Antibody substitutions at the surface of ZapC

An arginine stands out on one face of the cell division protein ZapC from Idiomarina loihiensis: it sits in a loop, a positive charge in a site rich in aspartate and glutamate. Here ZapC is the target for a series of antibody Fv variants. Every change in binding comes from a computational model's assessment of predicted structures, and nothing is measured.

Target sequence: MESESHWLWLFNTESGKLSVKLSDTDVFDTPYKPSQLVNIHFNEQMMDIEDATTFQIVSETLEAYPADKMPCAPQNAALNATAWCRFGRPQMPQSWHFQKSDISEWPLERRLCELNSGFDQGLFLILDTDDEFATCLLLSEGMQLSAIKSLRQYHVIKVTLNRLLPATVDLALSAQSNWGQQLA

Starting Fv: VH: QVQLVQSGAEVKKPGASVKLSCKASGYTFTEYFINWVRQAPGKGLEWIAHIKPSKGYTYYNEKFQGRATLTADKSTSTAYMQLSSLRSEDTAVYFCARDTPRYWVRGWFDYWGQGTTVTVSS VL: DIVMTQSPSSLSASVGDRVTITCQASQGISSAVAWYQQKPGKAPKALIHSASTLYSGVPDRFTGSGSGTDFTLTISSLQPEDFADYFCQQHNVYPYTFGGGTKVEIK

A model of the two together, with the target as the first chain:
């Protein structure tokens, strides 16, 4: 894989989606359409240093988990996370889809969470938190939210902190090793 | 250009409070965190807390929880840190420093103020 | 809190020398390490973030490396303006913590 210093943001003319040009012959499509995005007035734009660093750190964080425990390729998740962190439109919270937990604070180092809709429980990557909300990117291949609504892989949802659950992959690693808590 | 200009030196007695200011210019003040870091004479650096001025979100080093209070005035682009119940160990140079808002990559400080010396002596 | 153990605490070197400074984290911090240069009476200046990424305007004689717990700052050919204190800092978890510093002095 080429260095992030050569990667370009663009919109794929066939899919209409935000994409990353990785090389002259390789283009990665995100699932994000212009209606979900902001600050997109460009033809091609180089990734800035913060974009490249975000990709690197998210990739390293996800690669620390055993591959058979992750529902996604770490590099694909990192590309989509980087795209949303840079261009994602601010979202309204949609906490009503999810069952409450006892969580009122979320430590910075805990980068994965799970959400439970009562229909499904999905693994998410945290893209941002504050003292009220978390912005979460779905890593699982899909998640039923209600009888009529589902969330697709790599799509983003915002919830109050009291919907977050510890990720099962982190709990399993903690039970096996004091070191086994998430890193990042 | 980005600048952080801090208030002048302070001399305080033990038990007093001090309120330091950090005026930002050259960028959109509400879009970046302001961090406070101190350095005692001949010592290393110690992170105190940060604030994102947009909503006033703060996070404090537990060591300073309850003594340090960060605020920001968006209309003047000025961040403040108040430190109460001062002790001689609080004698240090206090810096403000800017940090990116991006969740995954925050925590390094690209622009620093010139520092404010606070001396606590009886 | 993550302890950042920096060594050496001081060193003497001549212009043109290669200088290596190390920093060890008390637990894994991925690549979330920054390096700063500080001259007497001045604020720190950022050199490197994310272990190996140079901050804009920093000379390429400065290089950073490492991942996990062991990190290194190298100055490939020391210049007169490089005599200063150097600090590592982790930015992986709260609270952000700094190494104890390395004073680089002229021999």

HC and LC mark the antibody's heavy and light chains, each numbered sequentially. Every variant is made from, and compared with, the working design, meaning the best one so far.

1. HC V105M replaces a CDR-H3 valine whose contacts are unknown, because the starting Fv cannot be placed reliably on the target. Predicted binding is weaker, and the start remains the working design. The methionine variant has no dependable placement either, so no contact explains the result.

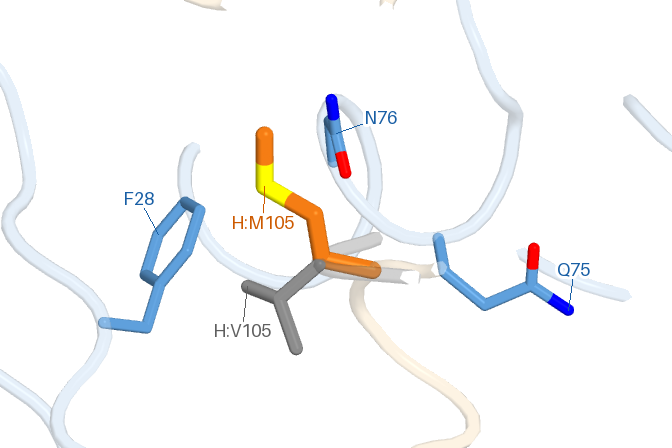
HC V105M, with the old binder laid onto the new pose, the old side chain gray, the new one orange, and target F28, Q75 and N76 blue. Dashes in these pictures mark polar contacts in a single prediction; only those that persist from model to model count as bonds in the text.

2. HC V105L puts leucine in place of the same unplaced valine. The modelled interface improves greatly, and this becomes the working design. The Fv now takes a definite position, with the leucine against target E50 and T53 on a helix. Leucine probably supplies reach that valine lacks, in a branched shape that fits better than flexible methionine.

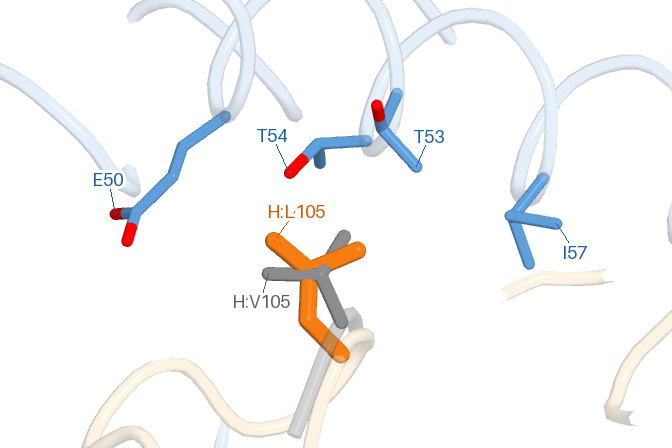
HC V105L with target E50, T53, T54 and I57.

3. LC V93N changes a CDR-L3 valine that rests against target E109. The substitution is predicted to be beneficial and is kept. Asparagine preserves the contact and adds a hydrogen bond to that glutamate, which suggests that an amide suits this acidic loop better than a hydrocarbon does.

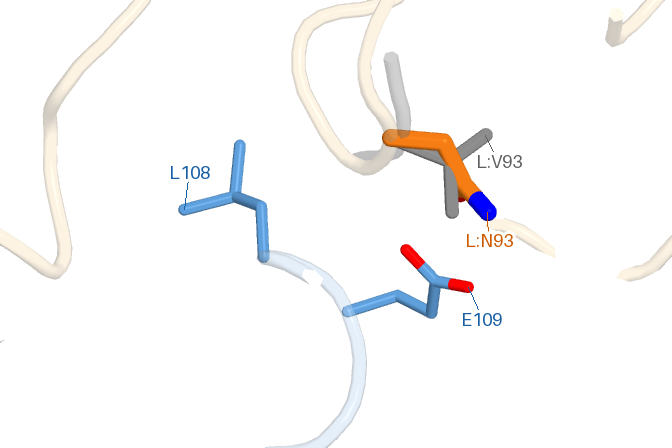
LC V93N beside target L108 and E109.

4. LC S31N alters a CDR-L1 serine hydrogen-bonded to target E60. The variant is predicted to bind slightly worse, so serine stays. Asparagine makes the same bond. Elsewhere some packing is gained, but HC Y103 loses its hydrogen bond to target R111, which may account for the small cost.

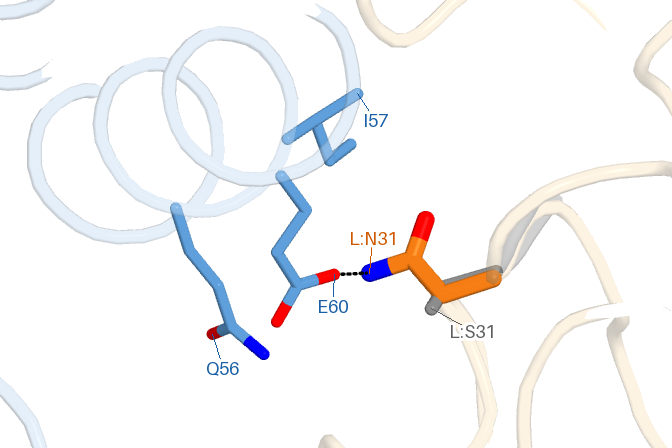
LC S31N with target Q56, I57 and E60.

5. HC F33Q exchanges a CDR-H1 phenylalanine that has no consistent contact with the target. The change is predicted to be neutral and is not carried forward. Glutamine finds no steady partner either. New salt bridges from CDR-H2 to target D131 and E132 may be offset by contacts lost at target D130 and E50.

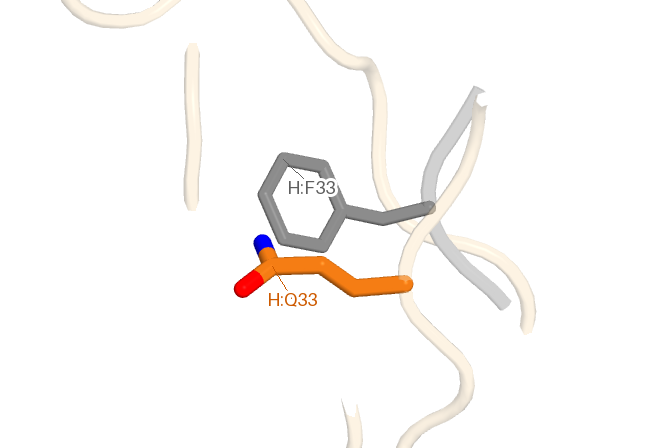
HC F33Q, with no target residue near enough to draw.

6. HC F33Y adds a hydroxyl to the same unengaged ring. Predicted binding is slightly stronger, and tyrosine joins the working design. It just grazes target T129 and D130, so the polar tip may help by reaching toward the acidic loop, although such faint contact is thin evidence.

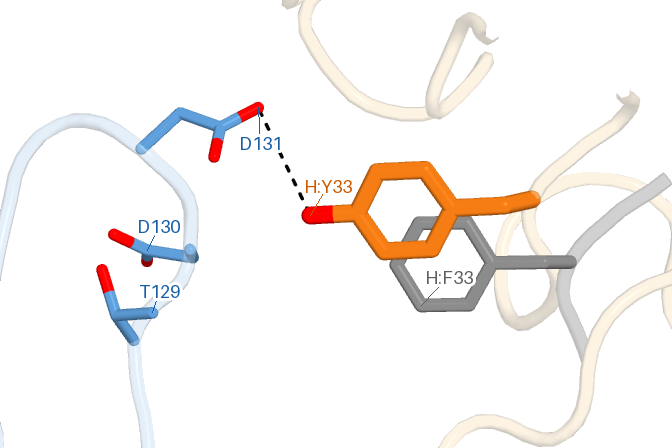
HC F33Y near target T129, D130 and D131.

7. HC W104Y replaces a CDR-H3 tryptophan that lies against target I57, V58, T61, R111 and L125 and hydrogen-bonds to the backbone of target I126. The modelled interface deteriorates, and tryptophan is retained. Tyrosine keeps the backbone bond and picks up target T54, but loses target T61 and L125. One ring probably fills this largely nonpolar space less well than two.

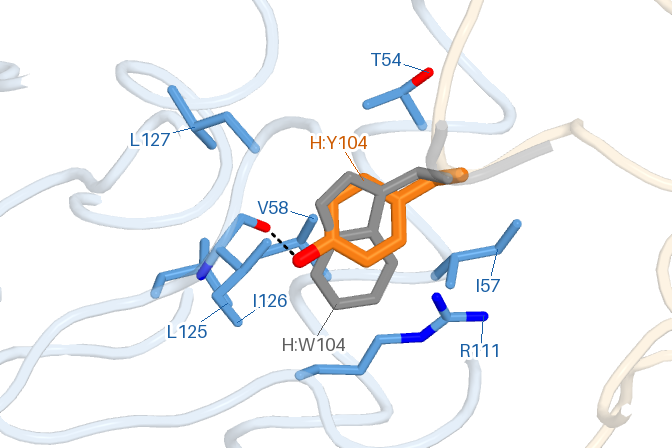
HC W104Y among target T54, I57, V58, R111, L125, I126 and L127.

8. HC R102Y changes a CDR-H3 arginine that forms salt bridges with target E50 and D51 and a hydrogen bond with target T54, while lying near the like charge of target R86. Predicted binding is far weaker, so arginine stays. Tyrosine merely leans on target E50 and C85. Losing both salt bridges apparently costs much more than relieving the repulsion returns.

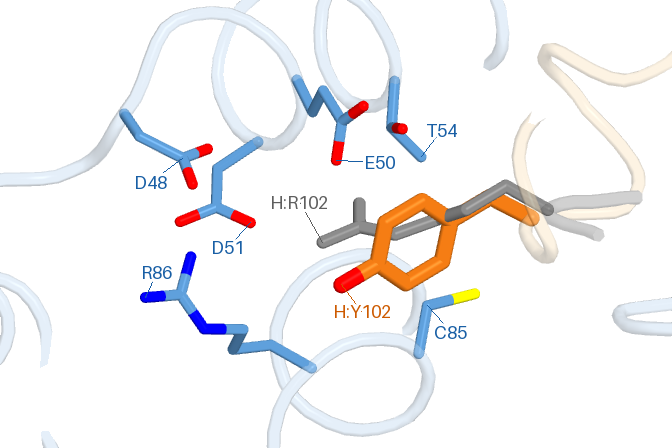
HC R102Y with target D48, E50, D51, T54, C85 and R86.

9. HC Y103K replaces a CDR-H3 tyrosine that hydrogen-bonds to target R111 and lies along that arginine and the target strand from I126 to T129. The substitution is predicted to be strongly deleterious and is dropped. The Fv can no longer be positioned reliably. Lysine lacks the ring's flat surface, and its charge may be unwelcome beside the arginine.

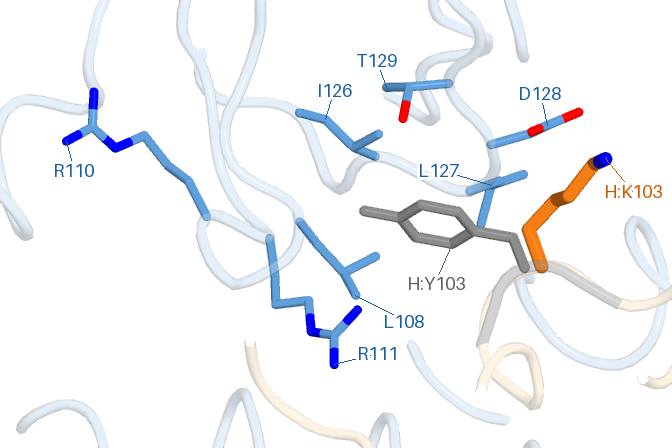
HC Y103K with target L108, R110, R111 and I126 through T129.

10. LC H49Y alters a framework histidine in glancing contact with target T53. This variant is predicted to bind better and becomes the working design. Tyrosine brushes target I49, E50 and T53. The larger ring may cover the helix more fully, though these light contacts explain the gain only in part.

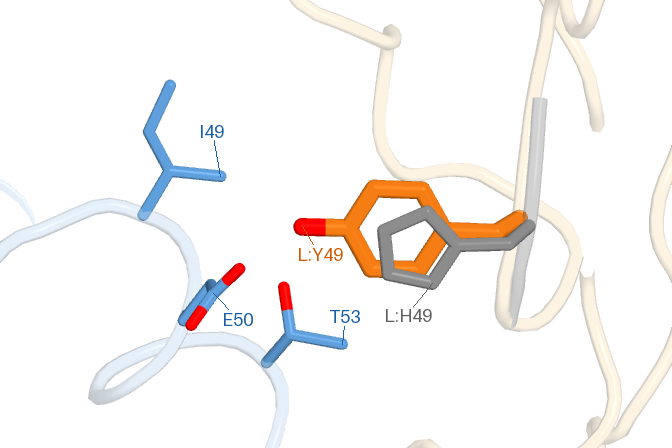
LC H49Y beside target I49, E50 and T53.

11. HC W104I returns to the tryptophan that spans target I57, V58, T61, R111 and L125 and bonds to the target I126 backbone. The modelled interface deteriorates sharply, leaving the working design unchanged. Isoleucine touches target T54, I57, V58 and L127 but loses the backbone bond, and HC R102 loses its salt bridge to target E50. Taken with the milder cost of tyrosine, this suggests that the position needs aromatic bulk and hydrogen bonding as well as hydrophobicity.

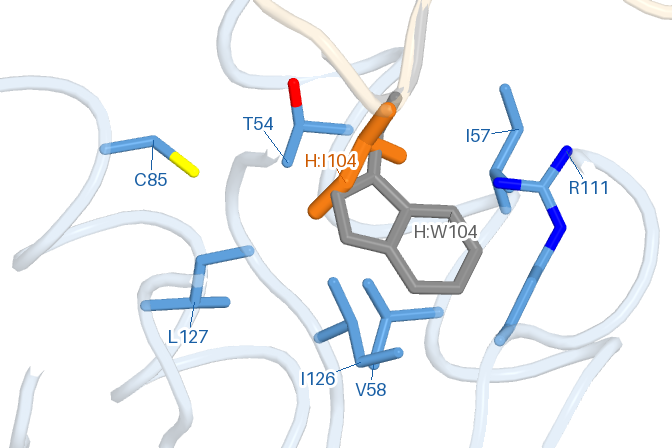
HC W104I among target T54, I57, V58, C85, R111, I126 and L127.

12. HC H50R replaces a CDR-H2 histidine that has no lasting partner on the target. Predicted binding is much stronger, and the substitution is kept. Arginine forms a salt bridge with target D131, probably because it is longer than histidine and dependably charged. CDR-H3 also packs more extensively, with HC Y103 reaching target L108 and HC W104 adding target T54 and L127.

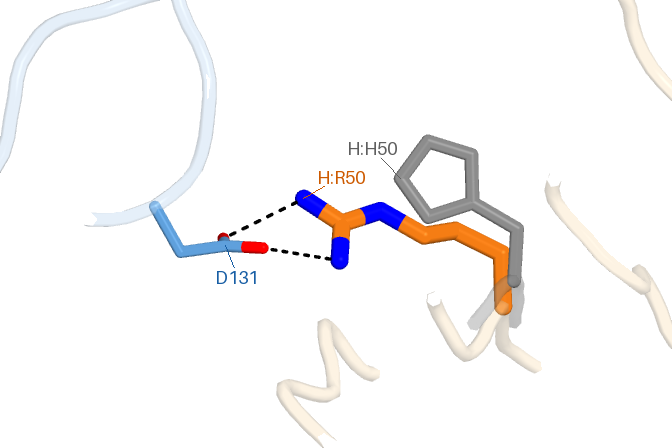
HC H50R with target D131.

13. LC S30H changes a CDR-L1 serine that skims target I57, E60 and T61. Predicted binding is about the same, and serine is left in place. Histidine makes no persistent contact, so this position seems to lie at the rim, where neither residue contributes much.

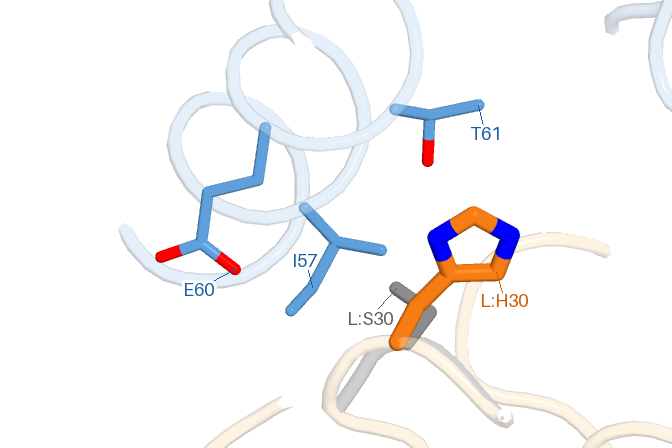
LC S30H near target I57, E60 and T61.

14. HC L105K exchanges the CDR-H3 leucine seated against target E50 and T53. The variant is predicted to bind far worse and is set aside. With no trustworthy placement, lysine's contacts are unknown. A nearby glutamate does not guarantee a useful salt bridge: together with valine and methionine, lysine points to a need for leucine's particular nonpolar shape.

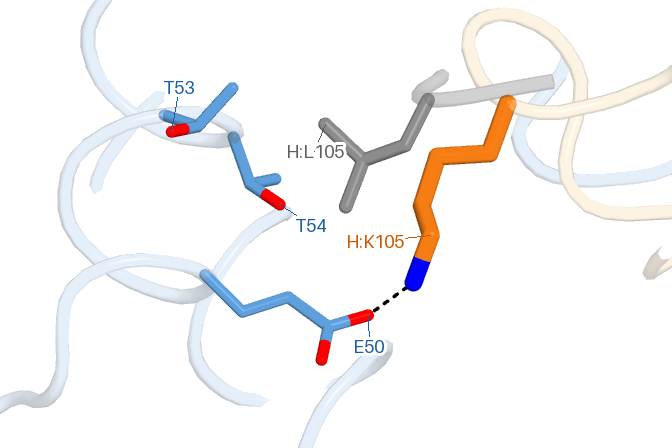
HC L105K with target E50, T53 and T54.

15. LC T53V replaces a CDR-L2 threonine that touches target I49 and hydrogen-bonds to target T53. Predicted binding is probably weaker, and threonine is retained. Valine rests on target T53 but has a methyl where the hydroxyl was. The missing hydrogen bond may be responsible, although the salt bridge from HC K55 to target E132 also disappears.

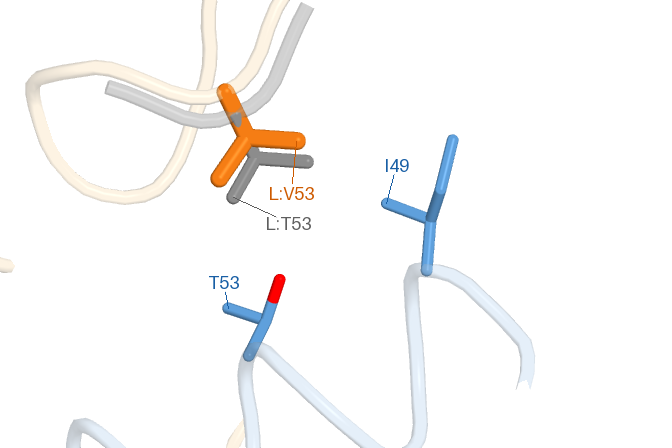
LC T53V beside target I49 and T53.

The best design overall carries HC F33Y+H50R+V105L and LC H49Y+V93N. It is predicted to bind far better than the start, and its interface is modelled with confidence.

Final Fv: VH: QVQLVQSGAEVKKPGASVKLSCKASGYTFTEYYINWVRQAPGKGLEWIARIKPSKGYTYYNEKFQGRATLTADKSTSTAYMQLSSLRSEDTAVYFCARDTPRYWLRGWFDYWGQGTTVTVSS VL: DIVMTQSPSSLSASVGDRVTITCQASQGISSAVAWYQQKPGKAPKALIYSASTLYSGVPDRFTGSGSGTDFTLTISSLQPEDFADYFCQQHNNYPYTFGGGTKVEIK

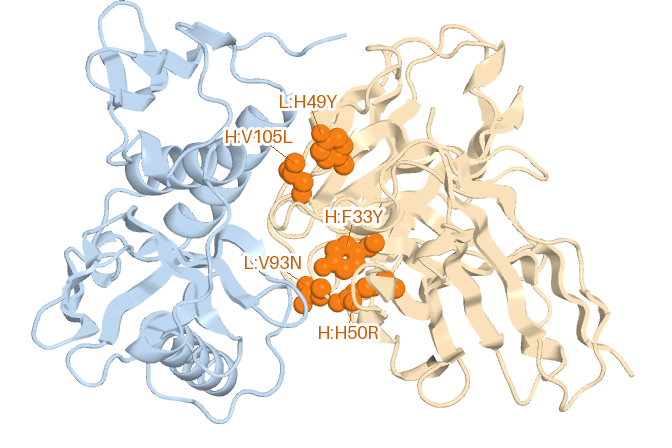
The whole final complex, with the target pale blue, the binder pale orange, and side chains that differ from the start as orange spheres.

Against this face of ZapC, the predictions favor a closely fitted CDR-H3 core. It needs tyrosine at HC 103 along target R111 and the neighboring strand, tryptophan at HC 104 between that strand and the helix, and leucine at HC 105 against target E50 and T53.

Around the core, they favor positive side chains that reach target carboxylates: HC R50 to D131, and HC R102 to E50 and D51. HC K55 and HC R106 pair with target E132 and D128 in the model, though neither is varied here. Hydrogen-bonding residues suit the light chain, with LC N93 at target E109, LC S31 at target E60 and probably LC T53 at target T53. Tyrosine is preferred at LC 49 and, slightly, at HC 33.

The predictions argue against shrinking HC W104, giving up the charge of HC R102, or using valine or methionine at HC 105. They also strongly disfavor lysine at HC 103 or HC 105, however acidic the surrounding surface is.